Changing a minibinder for threonine ammonia-lyase, round by round

The target is a bacterial threonine ammonia-lyase.

Target sequence: MTDVTRTAIRAAEALIRPHVRHTPVLEVDLADFGRPARPVALKLESLQHSGSFKARGAFTNLLTRDVPDAGVVAASGGNHGAAVAYAAARLGIPATIFVPAVTTPAKAERIRGYGAKLVVGGDRYADALAASEEFVAGTGAMTVHAYDQTETLVGQGTLGLEIAQDLPDLDTLLVAVGGGGLIGGIAAWFRGDVRVVAVEPEGAPTLHRALAAGEPVDAPTEGIAADSLAPKQVGRLMFPLAQQFVERSVLVTDEAIAAAQRSLWDAVRVVAEPGGATALAALLSGAYVPEPGERVAVLVCGANTSAVQL

Starting binder sequence: DKSLLSDKEYVQLLVLVAQNGIAKRRNRRKGINTRAAREQVRRAEEEIERKLELLSPADRADVEALIRSYQQ

Modelled complex:
Amino acid sequence: MTDVTRTAIRAAEALIRPHVRHTPVLEVDLADFGRPARPVALKLESLQHSGSFKARGAFTNLLTRDVPDAGVVAASGGNHGAAVAYAAARLGIPATIFVPAVTTPAKAERIRGYGAKLVVGGDRYADALAASEEFVAGTGAMTVHAYDQTETLVGQGTLGLEIAQDLPDLDTLLVAVGGGGLIGGIAAWFRGDVRVVAVEPEGAPTLHRALAAGEPVDAPTEGIAADSLAPKQVGRLMFPLAQQFVERSVLVTDEAIAAAQRSLWDAVRVVAEPGGATALAALLSGAYVPEPGERVAVLVCGANTSAVQL
Amino acid sequence: DKSLLSDKEYVQLLVLVAQNGIAKRRNRRKGINTRAAREQVRRAEEEIERKLELLSPADRADVEALIRSYQQ
């Protein structure tokens, strides 16, 4: 699969549909969040299996690639590792997830709880990545890339198709960006029919800088959303899609992200990790100001946080 | 210029294309060349070709691009 197309996304949606949740849309008003009254839709992809949209890309890789007997590999202690672990277990495929030693016990337990083999591959992410590459070289296992892979982009694009079904009159969709797999797949689906607006932390502005430079470039990897939104660069495969089909990138502060997390809980009892609240922060902070009558949706993309005390 | 497949039938065709492409890659990797494996692929490809003839030129081109994506 060499291109991210609507046809490929439709095929992937049909293949992954039995394995992914059709997540709800919550219709709200910004007045519930202390802003001037305006209807807004929240796409609650945080309710997806494994706690984020990443399940879509994981299942697409596993169902549309030729998975070797050695199984699949990911280097991630976050949402990507959890999603690959979940999808592999559901499909009966061996999964080995490489994480750095700094990975929290809660993240490690989540990955193990899905039944994957967890390997601590050194102190830093780069060490875990290197260990995963040695494992692949020795076993022939298949790497699943979190964002810079066609099948990952296609899988994330099924969320764009689902949003189009749920909200056929939508004007604008606000989407958080890390490595760009989610927004790249969504942009490939909409192809400009819906205004797709990137929202990024000021401390991790990967797409914002790439758009200004005309190519993927290094960006800071800082802030409260860094676990999910702070690779050094956006992916090479998504960048042309973003240049063509993403309206713009707006930046939000960590304080705005934290306030959006609290507001989701206070107003609508929705749990979001910092990355999952980033898109809403643009509306609540005024970084994105809709036109009168503009139909706006916000993607709540993930909820994997240890901050919830039950 | 009209497609004679329903939306549901079109999606079923896309799934058939993807599943057949994956099966052919797996057969090559594993060295599977049994009569049963060849017959399975032949039946799938005959059904795919029959359904391609029912598509508009635009839909046919899209499905043919999907088929090519699995040949790599």

Every statement about binding here comes from assessing the interface in a predicted structure, so neither structures nor outcomes are measured.

Round 1. Problem: What does Val11Tyr + Leu66Val do to the starting binder, our reference until a variant outranks it? Solution: The variant is predicted to bind far more weakly. In the reference, Val11 on helix 1 only grazes target Ala14, while Leu66 on helix 3 rests against target Thr7 and Ala8. The variant cannot be placed reliably on the target. Tyrosine may crowd its site, or the shorter valine may lose packing, but the two effects cannot be separated.

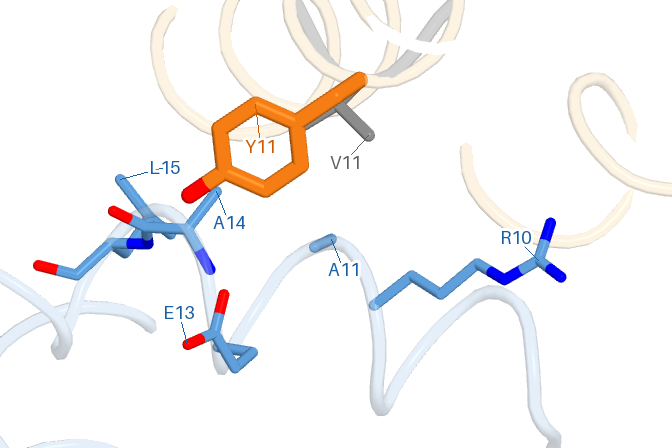
Val11Tyr overlaid on the reference pose near target Arg10, Ala11, Ala14 and Leu15, with the old side chain gray, the new one orange and target residues blue. Dashes in these pictures mark polar contacts in a single prediction; the text goes by what most predictions agree on, which may be fewer bonds.

Round 2. Problem: How does the binder fare with Ile22Tyr + Leu66Arg? Solution: This pair is predicted to impair binding severely. Binder Ile22 normally lies against target Thr64, and binder Leu66 against target Thr7 and Ala8, but no dependable binding mode emerges after the changes. A bulky ring at the first site or a charge at the second could plausibly disrupt close nonpolar contact.

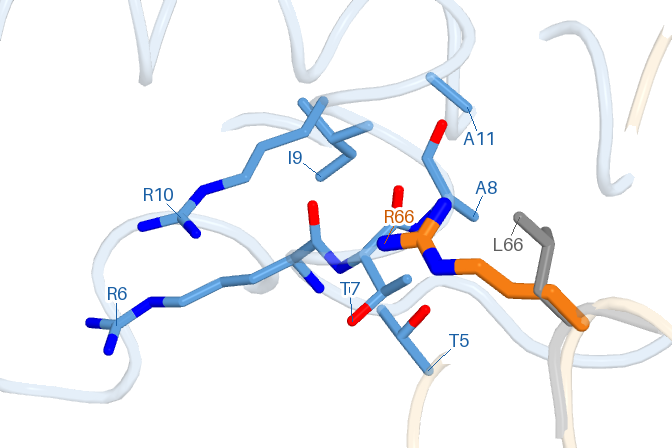
Leu66Arg overlaid on the reference pose, beside the target stretch from Thr5 to Ala11.

Round 3. Problem: What happens with Val15Ser alone? Solution: The result is expected to be a weaker binder. Valine on helix 1 lightly touches target Ala11, Ala14 and Leu15, whereas serine reaches only the last two. Elsewhere, binder Arg25 gains a hydrogen bond to the backbone of target Thr64, and binder Arg26 loses its salt bridge to target Asp66. A small polar side chain probably suits the alanine and leucine patch less well.

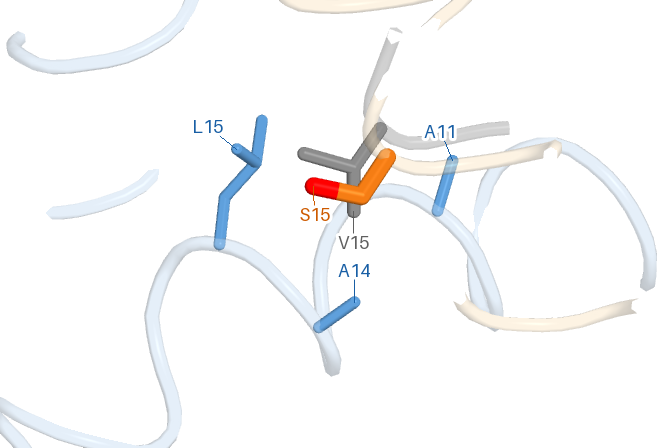
Val15Ser beside target Ala11, Ala14 and Leu15.

Round 4. Problem: Where does Arg29Val + Tyr70Phe leave the design? Solution: It is predicted to bind much more weakly. Arg29 on binder helix 1 lies against target Asp66, forms a salt bridge with it and hydrogen bonds to the backbone of target Val67. Binder Tyr70, on helix 3, contacts target Met1. The variant's placement is uncertain. Valine can make neither of arginine's polar interactions, a likely cost, although this round does not isolate it.

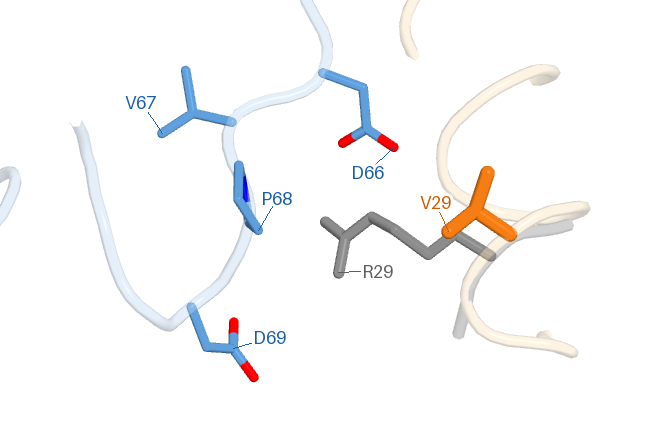
Arg29Val overlaid on the reference pose, with target Asp66, Val67, Pro68 and Asp69.

Round 5. Problem: What is the effect of Arg26Asn + Leu66Tyr? Solution: Together they are predicted to impair binding. On helix 1, neutral Asn26 only brushes target Asp66, where arginine makes a salt bridge. Binder Tyr66 keeps leucine's contacts with target Thr7 and Ala8 and adds Ala11, but binder Asp62 loses its packing against target Thr7. The losses may outweigh the ring's extra reach.

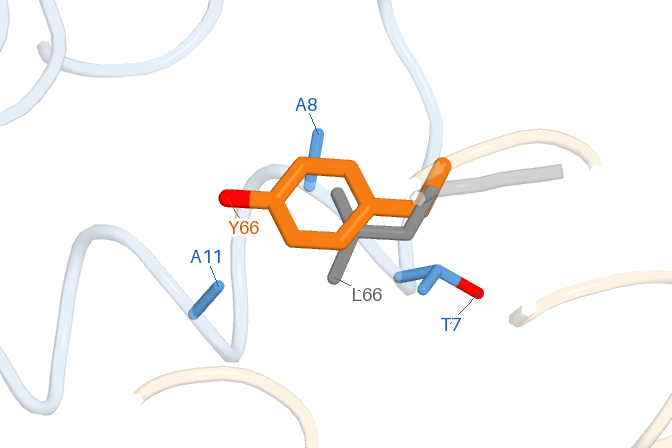
Leu66Tyr beside target Thr7, Ala8 and Ala11.

Round 6. Problem: How does Ile22Gln + Gln72Leu compare with the reference? Solution: This variant is expected to be a far weaker binder. In the reference, Ile22 sits against target Thr64, and the terminal Gln72 hardly reaches target Thr2. The new contacts are too uncertain to read. Putting a polar amide at the more closely packed position 22 is a plausible cause, though either change could contribute.

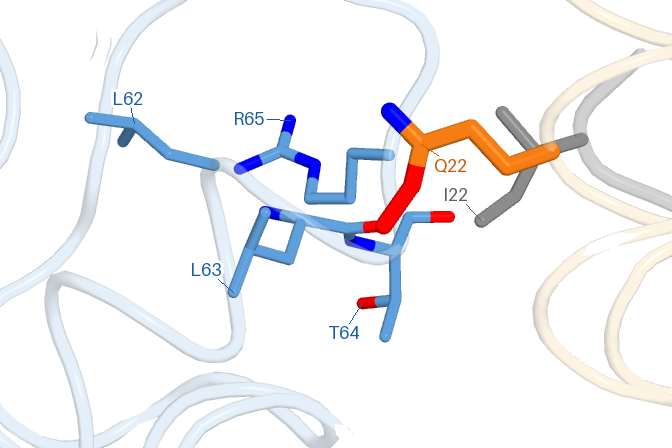
Ile22Gln with target Leu62, Leu63, Thr64 and Arg65.

Round 7. Problem: What follows from Ala18Val + Arg25Ala, both on helix 1? Solution: The combination is predicted to impair binding greatly. Binder Ala18 skims target Leu15, and binder Arg25 skims target Met1, Thr64 and Asp66. The variant has no trustworthy position on the target, and those light contacts do not explain so large a drop.

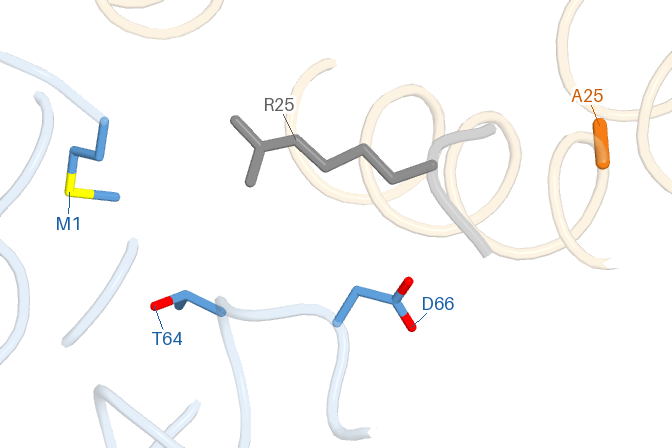
Arg25Ala overlaid on the reference pose, near target Met1, Thr64 and Asp66.

Round 8. Problem: How does the design respond to Arg26Glu + Tyr70Ile? Solution: It is predicted to bind far more weakly. The reference pairs its Arg26 with target Asp66 and its Tyr70 with target Met1, while the variant yields no reliable complex. Glutamate may turn a salt bridge into repulsion, and isoleucine may cover the methionine less well than an aromatic ring.

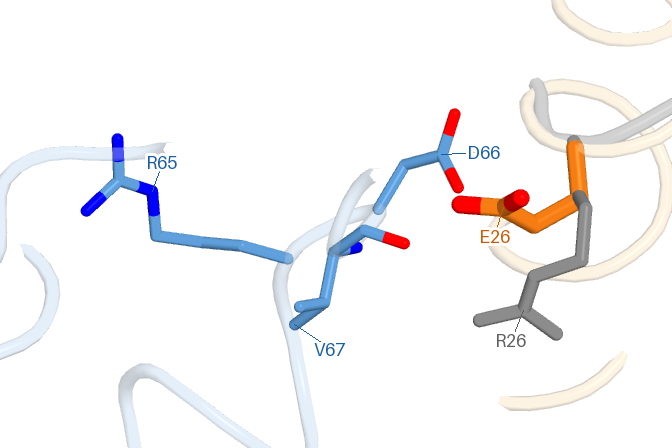
Arg26Glu overlaid on the reference pose, near target Arg65, Asp66 and Val67.

Round 9. Problem: What comes of Tyr10Met + Arg29Met? Solution: A much weaker binder is expected. On helix 1, Tyr10 grazes target Thr7 and Arg10, and its replacement grazes only the latter. Binder Met29 just brushes target Asp66, losing the salt bridge and the hydrogen bond to target Val67. Binder Arg25 gains a hydrogen bond to the backbone of target Thr64, apparently too little to compensate. With round 4, this suggests that Arg29 matters, though neither round changes it alone.

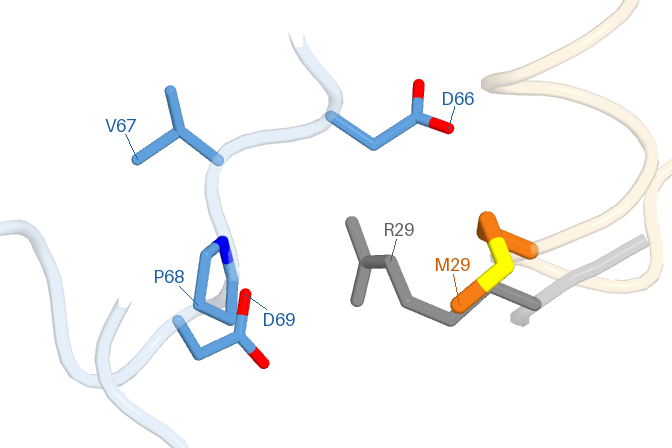
Arg29Met beside target Asp66, Val67, Pro68 and Asp69.

Round 10. Problem: What does the single change Leu14Glu do? Solution: It is predicted to impair binding sharply. Leu14 on binder helix 1 nestles against target Thr7, Arg10 and Ala11, and with glutamate no convincing arrangement emerges. Despite the nearby arginine, the site seems to need nonpolar packing, probably because stripping water from a carboxylate is costly.

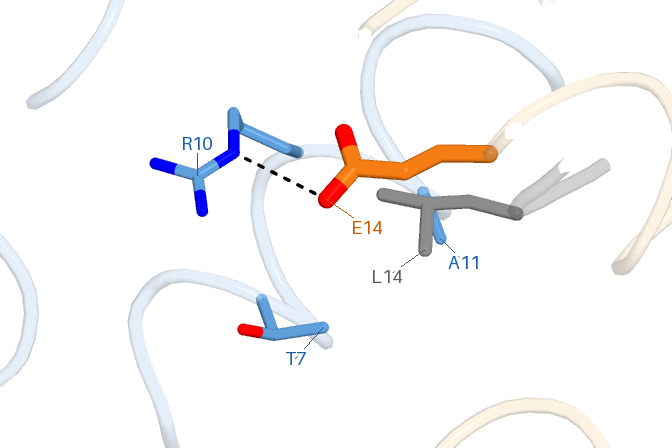
Leu14Glu with target Thr7, Arg10 and Ala11.

Round 11. Problem: How does the binder fare with Ile22Val + Arg25Ala? Solution: It is predicted to bind more tightly and becomes the reference. Binder Val22 keeps isoleucine's contact with target Thr64 and adds Arg65. Binder Ala25 retains only a light touch on target Asp66, dropping those on Met1 and Thr64. Smaller side chains may let helix 1 settle against this target loop, but neither change can take the credit alone.

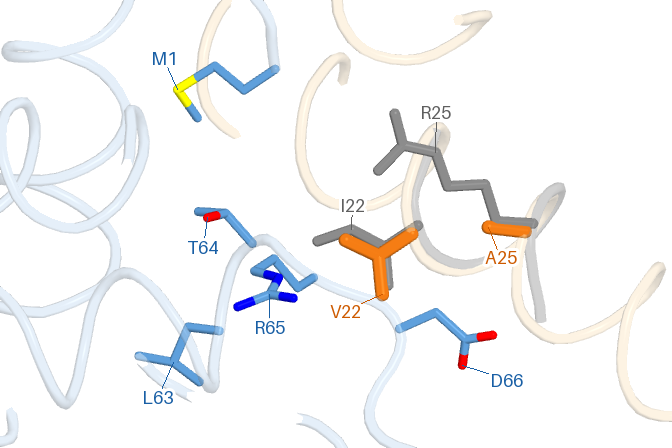
Ile22Val + Arg25Ala with target Met1, Leu63, Thr64, Arg65 and Asp66.

Round 12. Problem: What happens on adding Gln12Glu + Arg35Glu? Solution: The pair is predicted to improve binding, and both changes join the reference. Binder positions 12 and 35, on helices 1 and 2, make no persistent contact with the target before or after. The binder becomes more negative overall, but the contacts do not explain the gain.

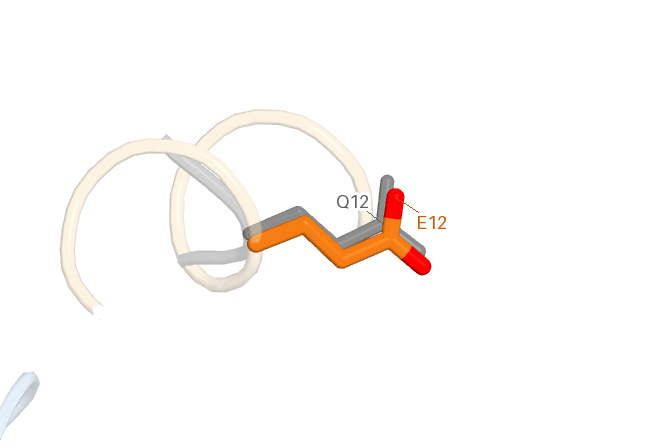
Gln12Glu, with no target residue near enough to show.

Round 13. Problem: What does Ala18Val do in this reference? Solution: The variant is expected to be a stronger binder, and the change is kept. Where alanine skims target Leu15, valine presses against both Leu15 and Thr64, probably filling spare room. Binder Tyr70 gains a hydrogen bond to the backbone of target Thr64, while binder Tyr10 and Arg29 lose packing against target Arg10 and Asp66, respectively. The much poorer round 7 variant also has Val18 and Ala25, so context matters. Perhaps Val18 fits better with valine than with isoleucine at position 22, one helical turn away, though the round 12 changes could also contribute.

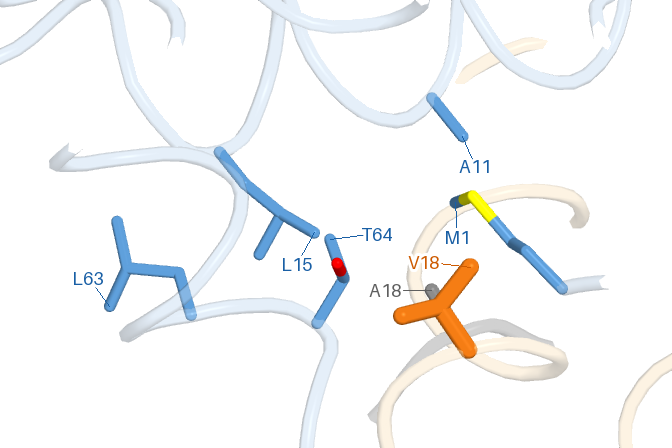
Ala18Val among target Met1, Ala11, Leu15, Leu63 and Thr64.

Round 14. Problem: What is the effect of Tyr70Phe by itself? Solution: Predicted binding is about the same, so the reference keeps tyrosine. Phenylalanine still lies against target Met1 but cannot hydrogen bond to target Thr64. Binder Tyr10 regains packing with target Arg10, and binder Ala25 loses it with target Asp66. The hydroxyl seems dispensable here, which points toward Arg29Val in round 4, albeit in a different background.

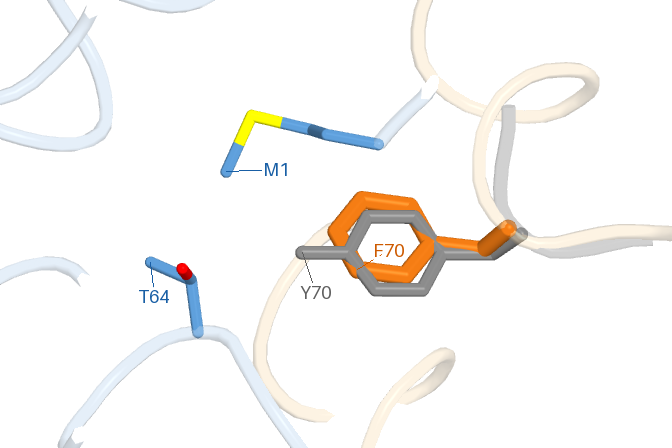
Tyr70Phe beside target Met1 and Thr64.

Round 15. Problem: Where does Glu49Asp + Glu64Gln leave the design? Solution: Binding is predicted to be essentially unchanged, and neither change is kept. These binder positions, on helices 2 and 3, have no lasting target contact in either form. Binder Tyr10 picks up packing against target Arg10 without evident benefit.

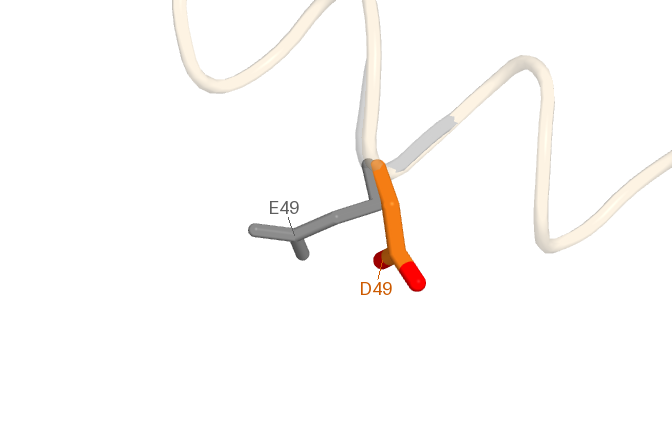
Glu49Asp, with no target residue near enough to show.

The best design overall comes from round 13. It carries Gln12Glu + Ala18Val + Ile22Val + Arg25Ala + Arg35Glu, has a confidently modelled interface and is predicted to bind far more tightly than the start.

Final binder sequence: DKSLLSDKEYVELLVLVVQNGVAKARNRRKGINTEAAREQVRRAEEEIERKLELLSPADRADVEALIRSYQQ

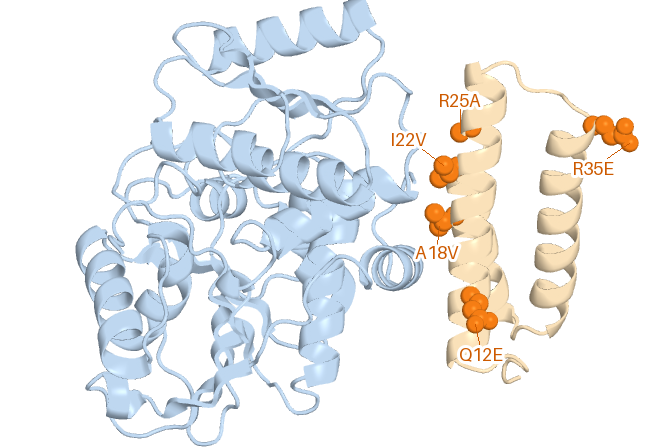
The final complex, with the target pale blue, the binder pale orange and side chains that differ from the start as orange spheres.

What does this target want from a binder? Along helix 1, the predictions favor nonpolar side chains: Leu14 against target Thr7 and Ala11, and Val15 and Val18 against target Leu15, which binder Gln19 also contacts. Facing the target loop from Thr64 to Asp66, they favor compact Val22 and Ala25 together. Farther along, the favored designs keep positive charges at binder positions 26, 29 and 30, the last two forming salt bridges with target Asp66 and Asp69 in the final model.

On helix 3, the favored binder sets Asp62 against target Thr7, and Leu66 against target Thr7 and Ala8. It holds target Met1 with a backbone hydrogen bond from Ser69 and an aromatic ring at position 70, either tyrosine or phenylalanine. Away from the interface, binder Glu12 and Glu35 are favored as a pair.

The predictions argue most directly against glutamate at binder position 14 and serine at 15. Paired changes also caution against removing the positive charge at 26 or 29, putting a bulky or polar residue at 22, or replacing Leu66.